The target is the archaeal divalent-cation tolerance protein CutA.

Target sequence: MAIVKMVTTLPGDWKEFEVGEWGYTLVENLVVACIQIERIRSMYRWDGEVNSEDEWRLTMTTTTEKAPILSKLIQEKSPYDIPQVTWAAIDASDEYSTWTEEVTK

Starting nanobody, numbered sequentially along its chain: QLQLVESGGGLVQPGGSLRLSCEASGFTVSDGDMGWYRQAPGKQRELVAFISDKDNIIYADSVKGRFTISRDNAKNTVYLQMNSLRPEDTAIYYCAKLDIDPTDDYIDYYYYWGKGTPVTVSS

Backbone model:
């Protein structure tokens, strides 16, 4: 019942298959139930300037129990010095919540 | 050898407070990813609070705002301050250390567990 949405990004100059491989291990090792991958444009301030860059956004669904593991892995595997690791507890349909728990055991 | 020894549990009335301590040996808590978990009779063990080696903190929704995880590196100890305790907080509380060893192809991780300290919240 305690479902978490966690979000990170990867550099836009990565190929789609590299992004897929980056995330595949998380699903295969039962750390996340689902990773949704989309190409985005990010705008942010860095070193006194507003930057605009293409990135890949990875939106991951997991459980509260796996959230510490997922957060740590993003920090370790990310190519960024300060990766986005944002998360929220979310409500989900009963069937989706049950499935999420089953595939992350 | 790596050891985690919990203390500070006991009987407390609803609305009361307790402070749990987890004294570690065999490693330095400032380098560790540490957590508090709990297990009530007949239920699965669940996360209560977690603190990474970089002070990133995660709380279970049921305790957010009432419990605080912290550590004292000089004493090699992790704490759980539990305020506004409720009967549903009744459980055995376990300190844990998370080790992650990812490789290119897979993720290997393991928890080291303490023996637990019981907490009972009852009138």
């Amino acid at each position: 019942m305690a479902i978490v949405k966690m979000v990170t990004t990867l550099p836009g100059d990565w190929k789609e298959f590299e992004v897929g491989e980056w995330g595949y291990t998380l699903v295969e090792n039962l750390v996340v139930a689902c990773i949704q991958i989309e190409r985005i444009r990010s705008m942010y301030r860095w070193d006194g300037e507003v930057n605009s860059e293409d990135e890949w956004r990875l939106t991951m669904t997991t459980t509260t129990e796996k959230a510490p593991i997922l957060s740590k892995l993003i920090q370790e595997k990310s190519p960024y010095d300060i990766p986005q690791v944002t998360w929220a507890a979310i409500d989900a349909s009963d069937e989706y919540s049950t499935w999420t728990e089953e595939v992350t055991k | 050898q790596l050891q985690l020894v919990e203390s500070g549990g006991g009987l407390v009335q609803p609305g009361g407070s307790l402070r749990l301590s987890c004294e570690a040996s065999g490693f330095t808590v400032s380098d560790g990813d540490m957590g508090w978990y709990r297990q009530a009779p007949g239920k699965q063990r669940e996360l209560v609070a977690f603190i990474s080696d970089k002070d990133n903190i995660i709380y279970a929704d049921s305790v957010k705002g009432r419990f605080t995880i912290s550590r004292d590196n000089a004493k090699n100890t992790v704490y759980l301050q539990m305020n506004s305790l409720r009967p549903e907080d009744t459980a055995i509380y376990y300190c844990a250390k998370l080790d992650i060893d990812p490789t290119d192809d897979y993720i290997d991780y393991y928890y080291y567990w303490g023996k637990g300290t019981p907490v009972t919240v009852s009138s």

All structures and binding effects described here were computed, and none was measured.

## Mutant 1

Bearing T103D, Y106D and Y109L, the binder was predicted to bind less strongly than the starting design, which remained the parent sequence. All three edits lay in CDR3. Leucine at 109 still packed against target I69 but lacked the tyrosine's hydrogen bond to target K66. That loss may have mattered, since positions 103 and 106 made little or no contact.

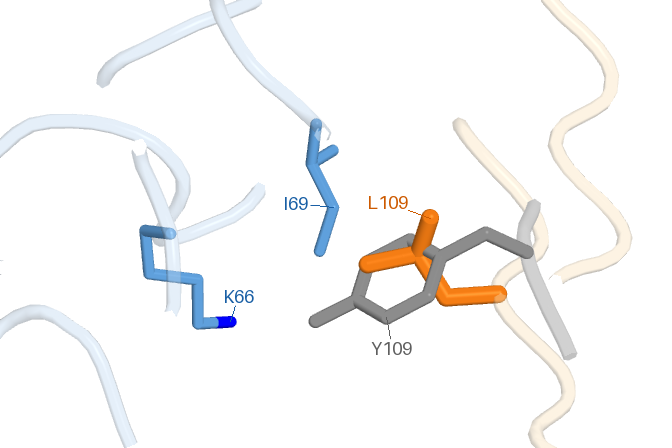
Y109L beside target K66 and I69, with the old side chain gray, the new one orange and the target residues blue. Only one of the repeated predictions is pictured each time, with dashes for its possible hydrogen bonds; the discussion ignores those that don't recur across predictions.

## Mutant 2

As a result of D53L, I100M and Y106R, predicted affinity fell. In the parent sequence, D53 in CDR2 formed a salt bridge with target K72, and I100 in CDR3 lay against target I69, K72 and L73. Leucine cannot pair with a charge, which suggests one cause, but the mutant could not be placed reliably on the target.

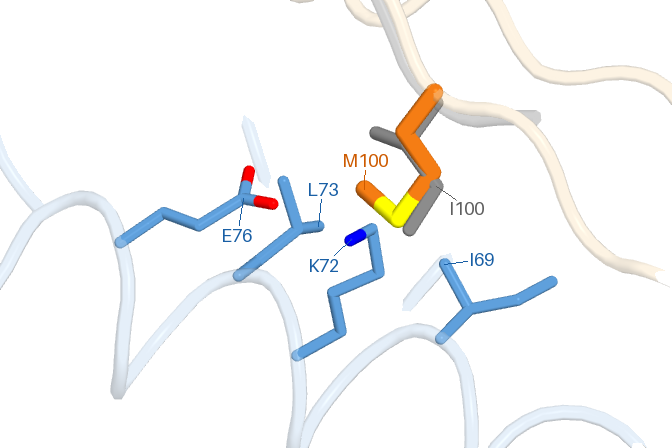
I100M among target I69, K72, L73 and E76.

## Mutant 3

Modeled here were D33E and I58V, and they appeared to impair binding severely. D33 in CDR1 had made another salt bridge to target K72, while I58 in CDR2 had covered target A67, P68 and W87. Both edits preserved chemical character, so side-chain length may matter at one or both sites, though no dependable complex emerged to show how.

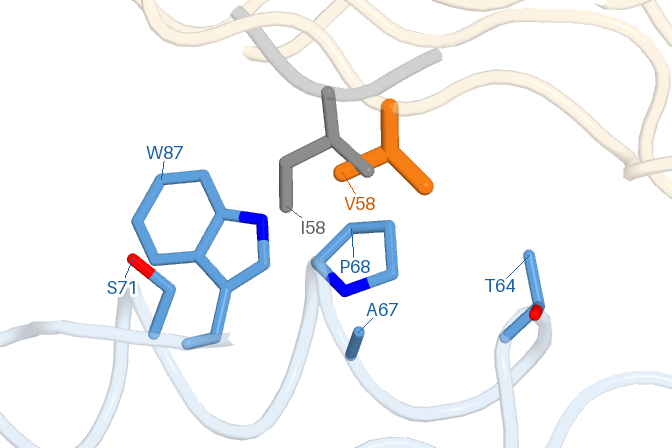
I58V with target T64, A67, P68, S71 and W87.

## Mutant 4

With L98A and D105N in CDR3, the binder was expected to bind far less strongly. L98 had rested on target I69, whereas D105 had only grazed target T25, E28 and N29. The edits removed hydrophobic bulk and a negative charge, but the binding geometry was too uncertain to interpret.

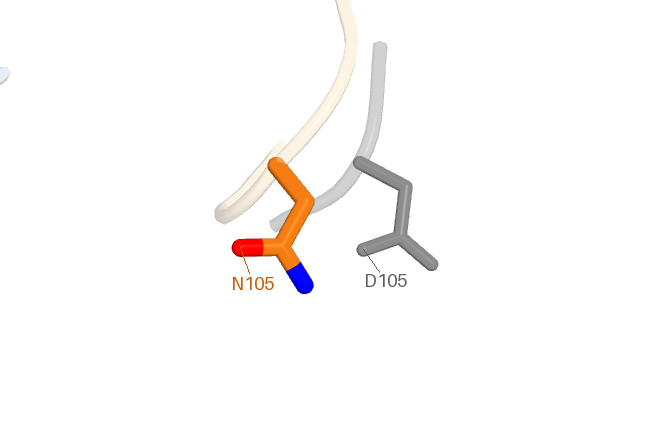
D105N, with no target residue near enough to be drawn.

## Mutant 5

Following L98I and I107L, computed affinity declined. Binder L98 had contacted target I69, and I107 had packed against target T25, N29 and L73, with a backbone hydrogen bond to N29. The mutant's own contacts were unresolved. Since leucine and isoleucine are isomers, the result suggests that CDR3 is sensitive to where a side chain branches.

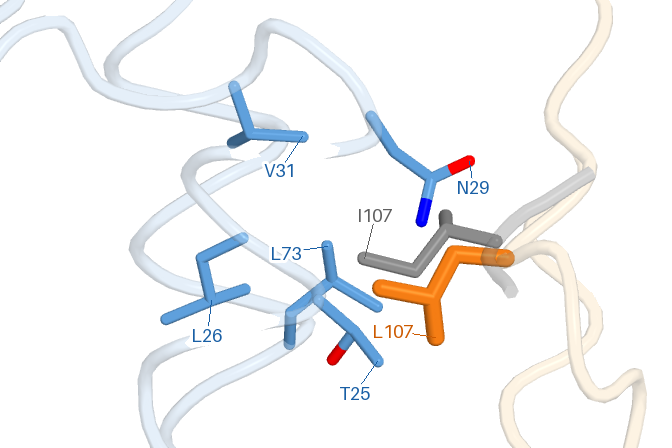
I107L with target T25, L26, N29, V31 and L73.

## Mutant 6

This model carried D99E and Y109V, which appeared to enhance binding, and the mutant became the parent sequence. Valine kept the packing on target I69 while giving up the hydrogen bond to target K66, so that bond was evidently dispensable. Binder L98 also lost its contact with I69, and position 99 had no stable partner before or after. The contacts alone did not explain the gain.

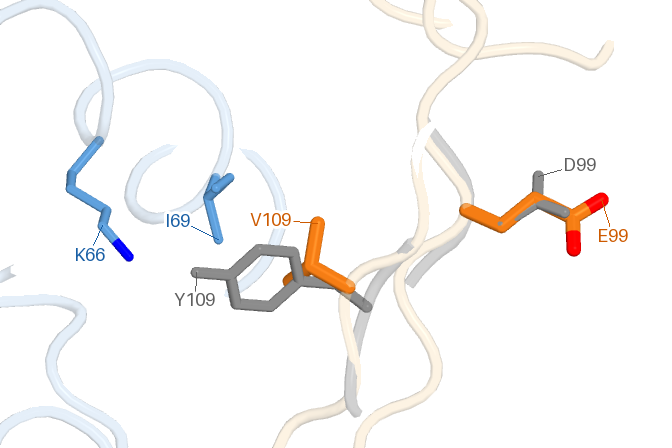
Y109V and D99E, shown with target K66 and I69.

## Mutant 7

Carrying P102A and Y106T, the binder was predicted to bind more strongly, and both edits joined the parent sequence. P102 had packed against target L73 and E76, whereas alanine only brushed L73. Position 106 stayed at the fringe of target N29. With no contact gained, one possibility is that CDR3 adopted its bound shape more easily.

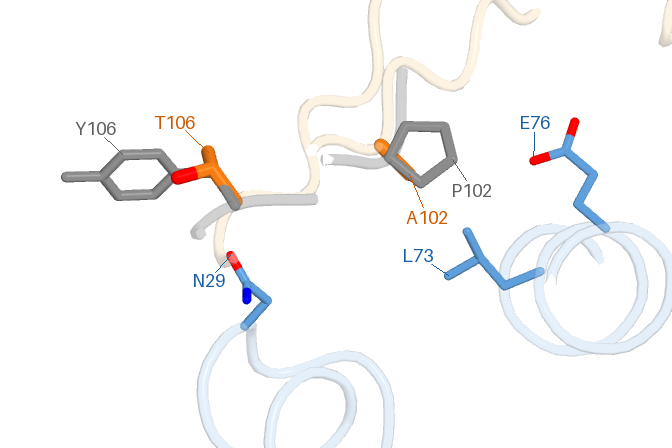
P102A and Y106T with target N29, L73 and E76.

## Mutant 8

As a result of I57N and V109Y, much predicted affinity was lost. Position 57 in CDR2 skimmed target W87 with either residue. The restored tyrosine hydrogen-bonded to target K66 and packed against K66 and I69, and binder L98 gained contacts with target P68 and I69. A busier interface thus did not mean a better prediction.

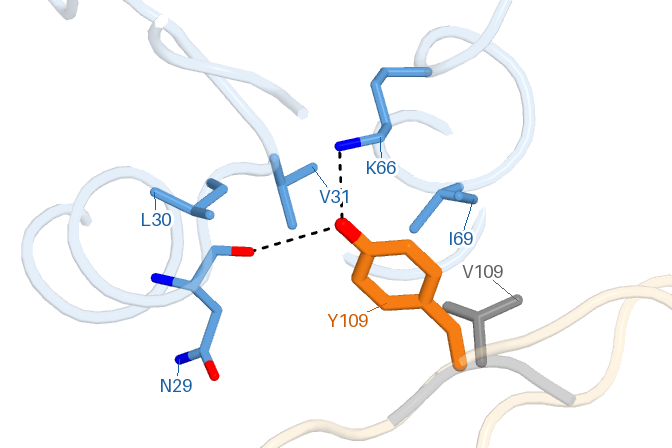
V109Y with target N29, L30, V31, K66 and I69.

## Mutant 9

When T103D, D104A and V109Y were modeled, they appeared to impair binding. Binder D103 lightly touched target K77, A104 made a backbone hydrogen bond to target T25, and Y109 again bonded to target K66. However, the parent sequence's backbone hydrogen bond from D105 to target N29 disappeared, hinting at an unfavorable shift in the loop.

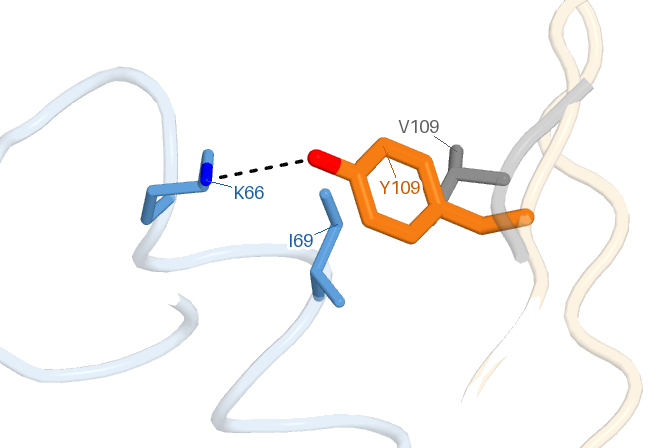
V109Y next to target K66 and I69.

## Mutant 10

Bearing I107L and Y111H, the binder was computed to bind far less strongly. I107 had fitted against target T25, N29, V31 and L73, but leucine reached only N29 and L73. The backbone hydrogen bonds from binder positions 105 and 107 to N29 both vanished, as did the faint contact of position 111 with target I69. Together with mutant 5, this suggests that isoleucine's shape seats the loop, although I107L was not tested alone.

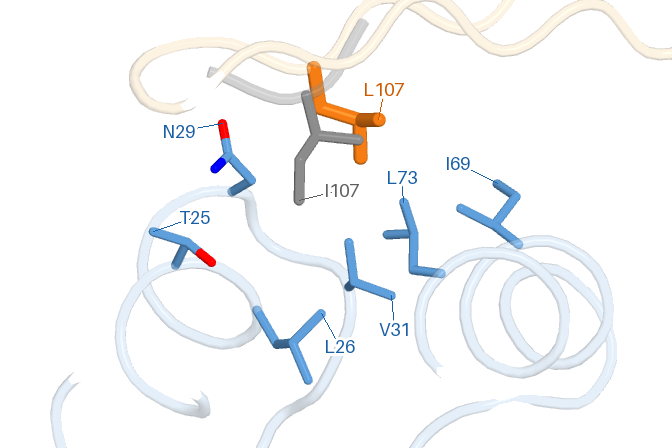
I107L amid target T25, L26, N29, V31, I69 and L73.

## Mutant 11

With N56R, I100L and T106S, expected affinity dropped sharply, and no trustworthy bound arrangement was found. Binder N56 and T106 had been marginal contacts of target Q75 and N29, respectively. I100 had been far more engaged, lying along the target helix at I69, K72 and L73, so its altered branching is a plausible but unproven cause.

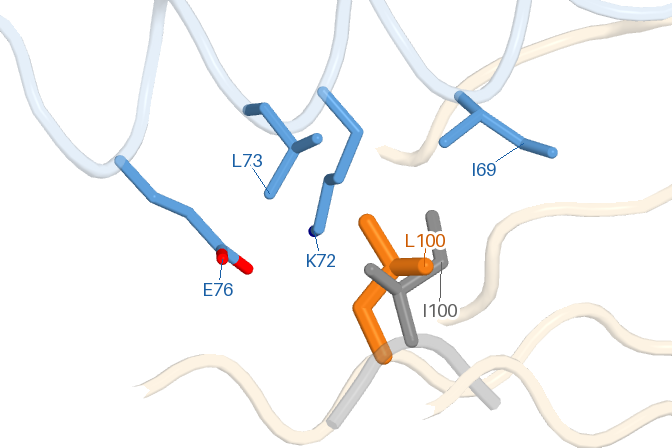
I100L with target I69, K72, L73 and E76.

## Mutant 12

The edits modeled in this case were D33S, D105S and I107G, and they appeared to weaken binding greatly. Serine lacks the charge with which D33 had paired with target K72, and glycine has no side chain to cover target T25, N29, V31 and L73. Either loss could have been costly. The mutant's placement was uncertain, leaving the fate of the backbone bond at 105 unknown.

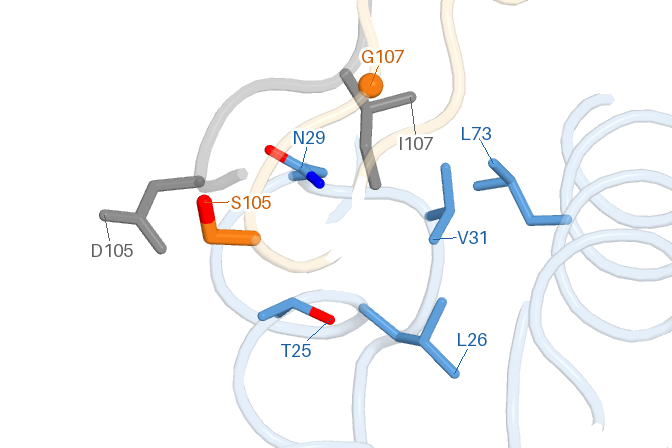
I107G and D105S with target T25, L26, N29, V31 and L73.

## Mutant 13

Carrying D33N and I57R, the binder was predicted to bind much less strongly. Asparagine, close to aspartate in size but neutral, still lay against target K72 without forming the salt bridge. Arginine at 57 gave up only a glancing contact with target W87. This points to the charge at 33, although the added positive charge at 57 may also have hurt.

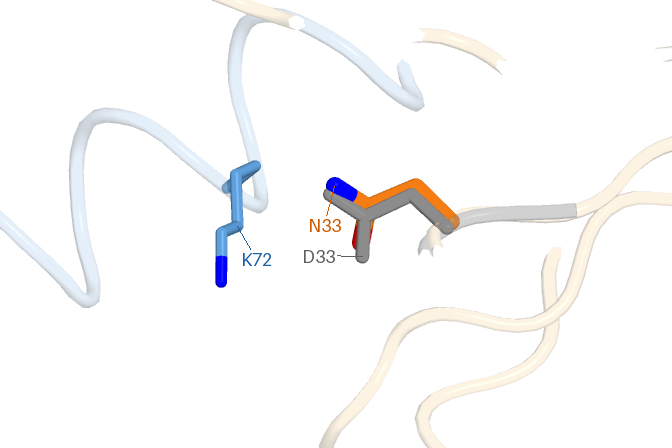
D33N beside target K72.

## Mutant 14

As a result of E99D, D104A and V109Y, computed affinity fell steeply. Position 99 still had no lasting contact, and position 104 merely grazed target T25. Tyrosine regained its hydrogen bond to target K66, while binder D105 lost its backbone bond to target N29. As in mutants 8 and 9, the bulky ring may have suited this loop less well than valine.

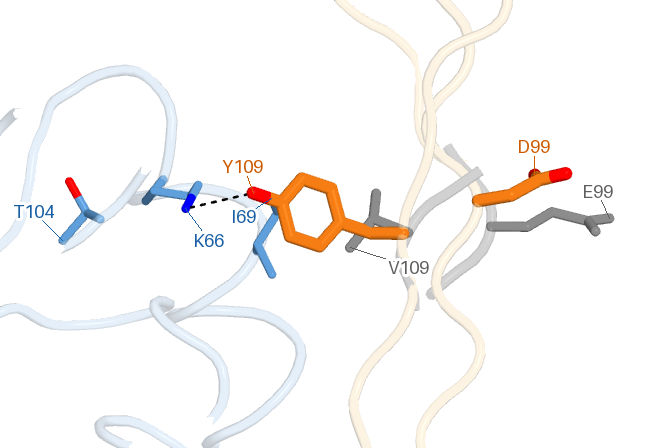
V109Y and E99D with target K66, I69 and T104.

## Mutant 15

Modeled together, D33L, F50P and I57T appeared to impair binding. Leucine at 33 traded the salt bridge with target K72 for packing on target P68 and I69. In CDR2, P50 kept the contact with P68, and T57 stayed marginal to target W87. Contacts were gained elsewhere, but binder I58 left P68 and framework D61 left target A89. The new packing presumably failed to offset these losses.

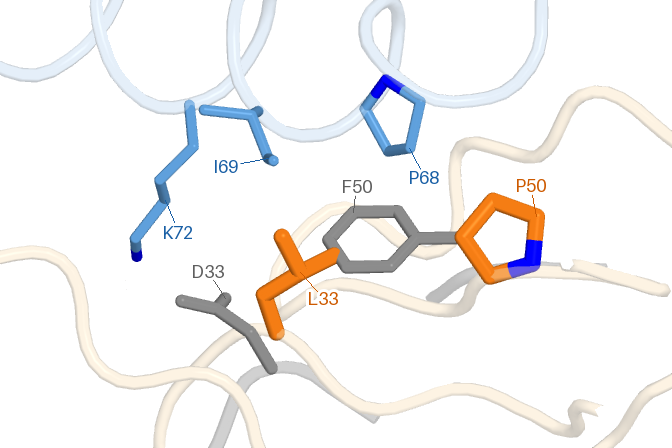
D33L and F50P with target P68, I69 and K72.

## Mutant 16

With I58M, D105A and V109M, the binder was expected to bind far less strongly. M58 retained target A67, P68 and W87, and A105 kept the backbone bond to target N29. M109 reached target V31 and K66 as well as I69, while binder D61 lost target A89. The contacts gave no clear reason for so large a drop, though flexible methionines may cost more to hold in place than β-branched residues.

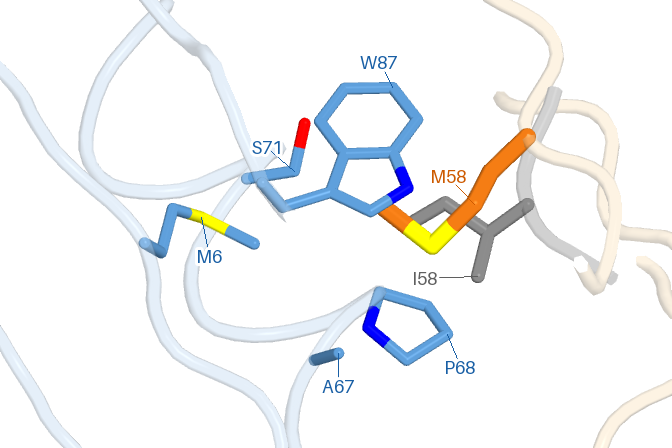
I58M with target M6, A67, P68, S71 and W87.

## Mutant 17

Following A102P and D105T, predicted affinity decreased. Proline restored packing on target L73, and threonine preserved the backbone hydrogen bond to target N29, so lost contacts were not the explanation. The result agreed with mutant 7 in suggesting that proline at 102 constrains the loop unfavorably, though neither mutant isolated it.

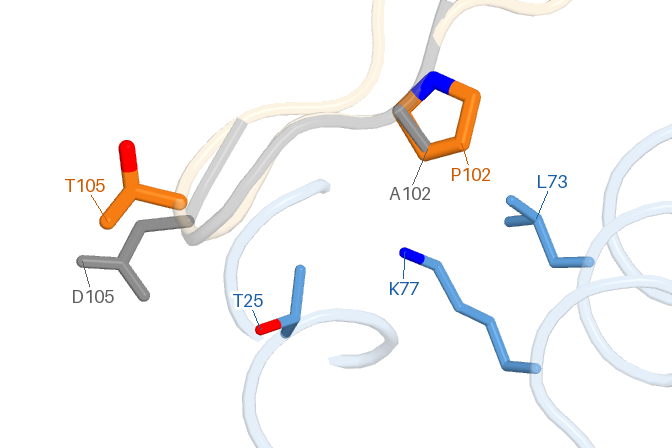
D105T and A102P with target T25, L73 and K77.

## Mutant 18

Here F50M and T106I were modeled, and they appeared to weaken binding. Position 50 still rested on target P68, and position 106 still only brushed target N29. The unchanged partners left the cause open, but an aromatic ring often stacks well against proline, and methionine may have been a poorer match.

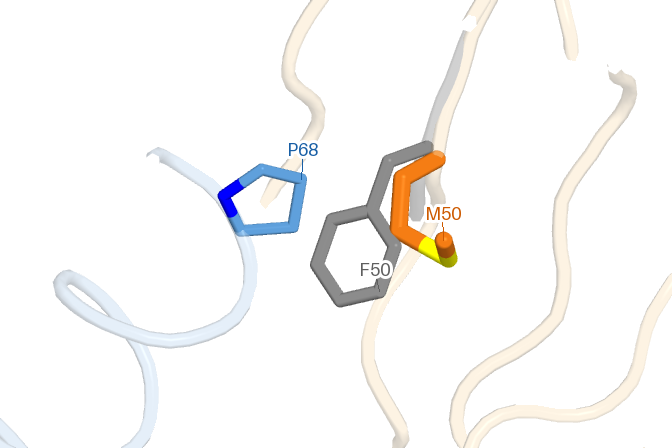
F50M beside target P68.

## Mutant 19

Bearing M34I, N56D and D104A, the binder was predicted to bind more strongly, and all three edits were kept. In CDR2, D56 turned a slight touch on target Q75 into a hydrogen bond, for which a carboxylate is a good acceptor. A104 gained a backbone hydrogen bond to target T25, and binder L98 returned to target I69. Position 34 in CDR1 had no stable contact in either form. The new bonds plausibly helped, but D104A had also appeared in the unfavorable mutants 9 and 14, and no single edit could be credited.

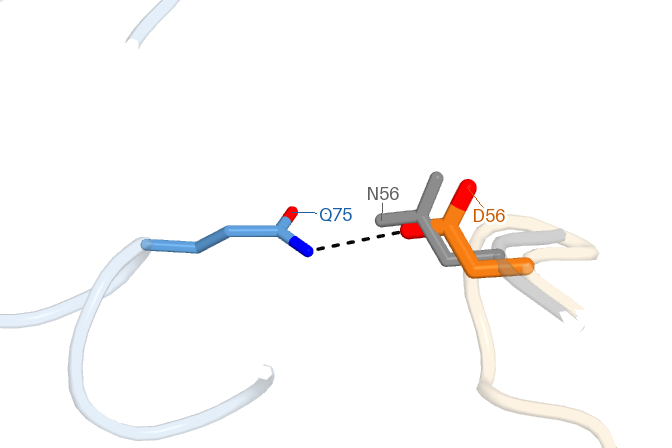
N56D beside target Q75.

## The final design

Mutant 19 was the best design overall, with far better predicted binding than the start and an interface modeled with moderate confidence. It carried M34I, N56D, D99E, P102A, D104A, Y106T and Y109V.

Final sequence: QLQLVESGGGLVQPGGSLRLSCEASGFTVSDGDIGWYRQAPGKQRELVAFISDKDDIIYADSVKGRFTISRDNAKNTVYLQMNSLRPEDTAIYYCAKLEIDATADTIDVYYYWGKGTPVTVSS

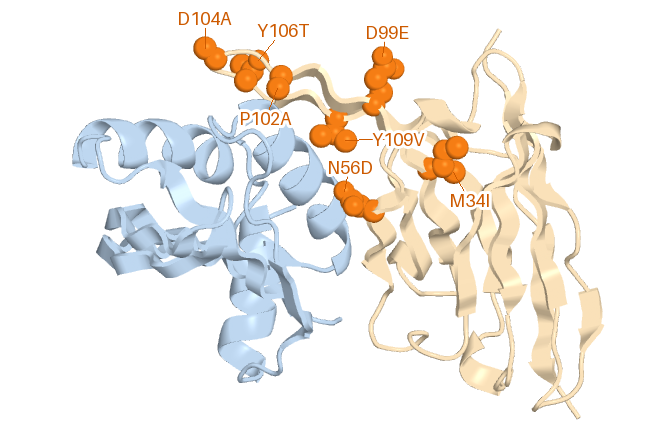
The final complex, with the target pale blue, the binder pale orange and side chains that differ from the start as orange spheres.

## What CutA wants from a binder

The predictions favor hydrophobic cover for the target helix around P68, I69 and L73, with acidic residues beside its K72. On the binder, that means aspartates at 33 and 53 for the salt bridges, phenylalanine at 50 against P68, isoleucine at 58 against target A67, P68 and W87, and L98 and I100 over I69. Framework L47 adds contacts with target T64, E65 and P68, while binder D61 meets target A89 and D56 bonds to target Q75.

Further along CDR3, the predictions favor isoleucine at 107 against target T25, N29, V31 and L73, a compact valine at 109, and alanine at 102. The loop should keep the backbone hydrogen bonds from position 104 to target T25 and from 105 and 107 to target N29.

Because edits always came in groups, these preferences are inferences. The predictions argue against removing the charges that face target K72, reshaping binder isoleucines 58, 100 and 107 even conservatively, and placing a bulky residue at 109 for the sake of extra contacts.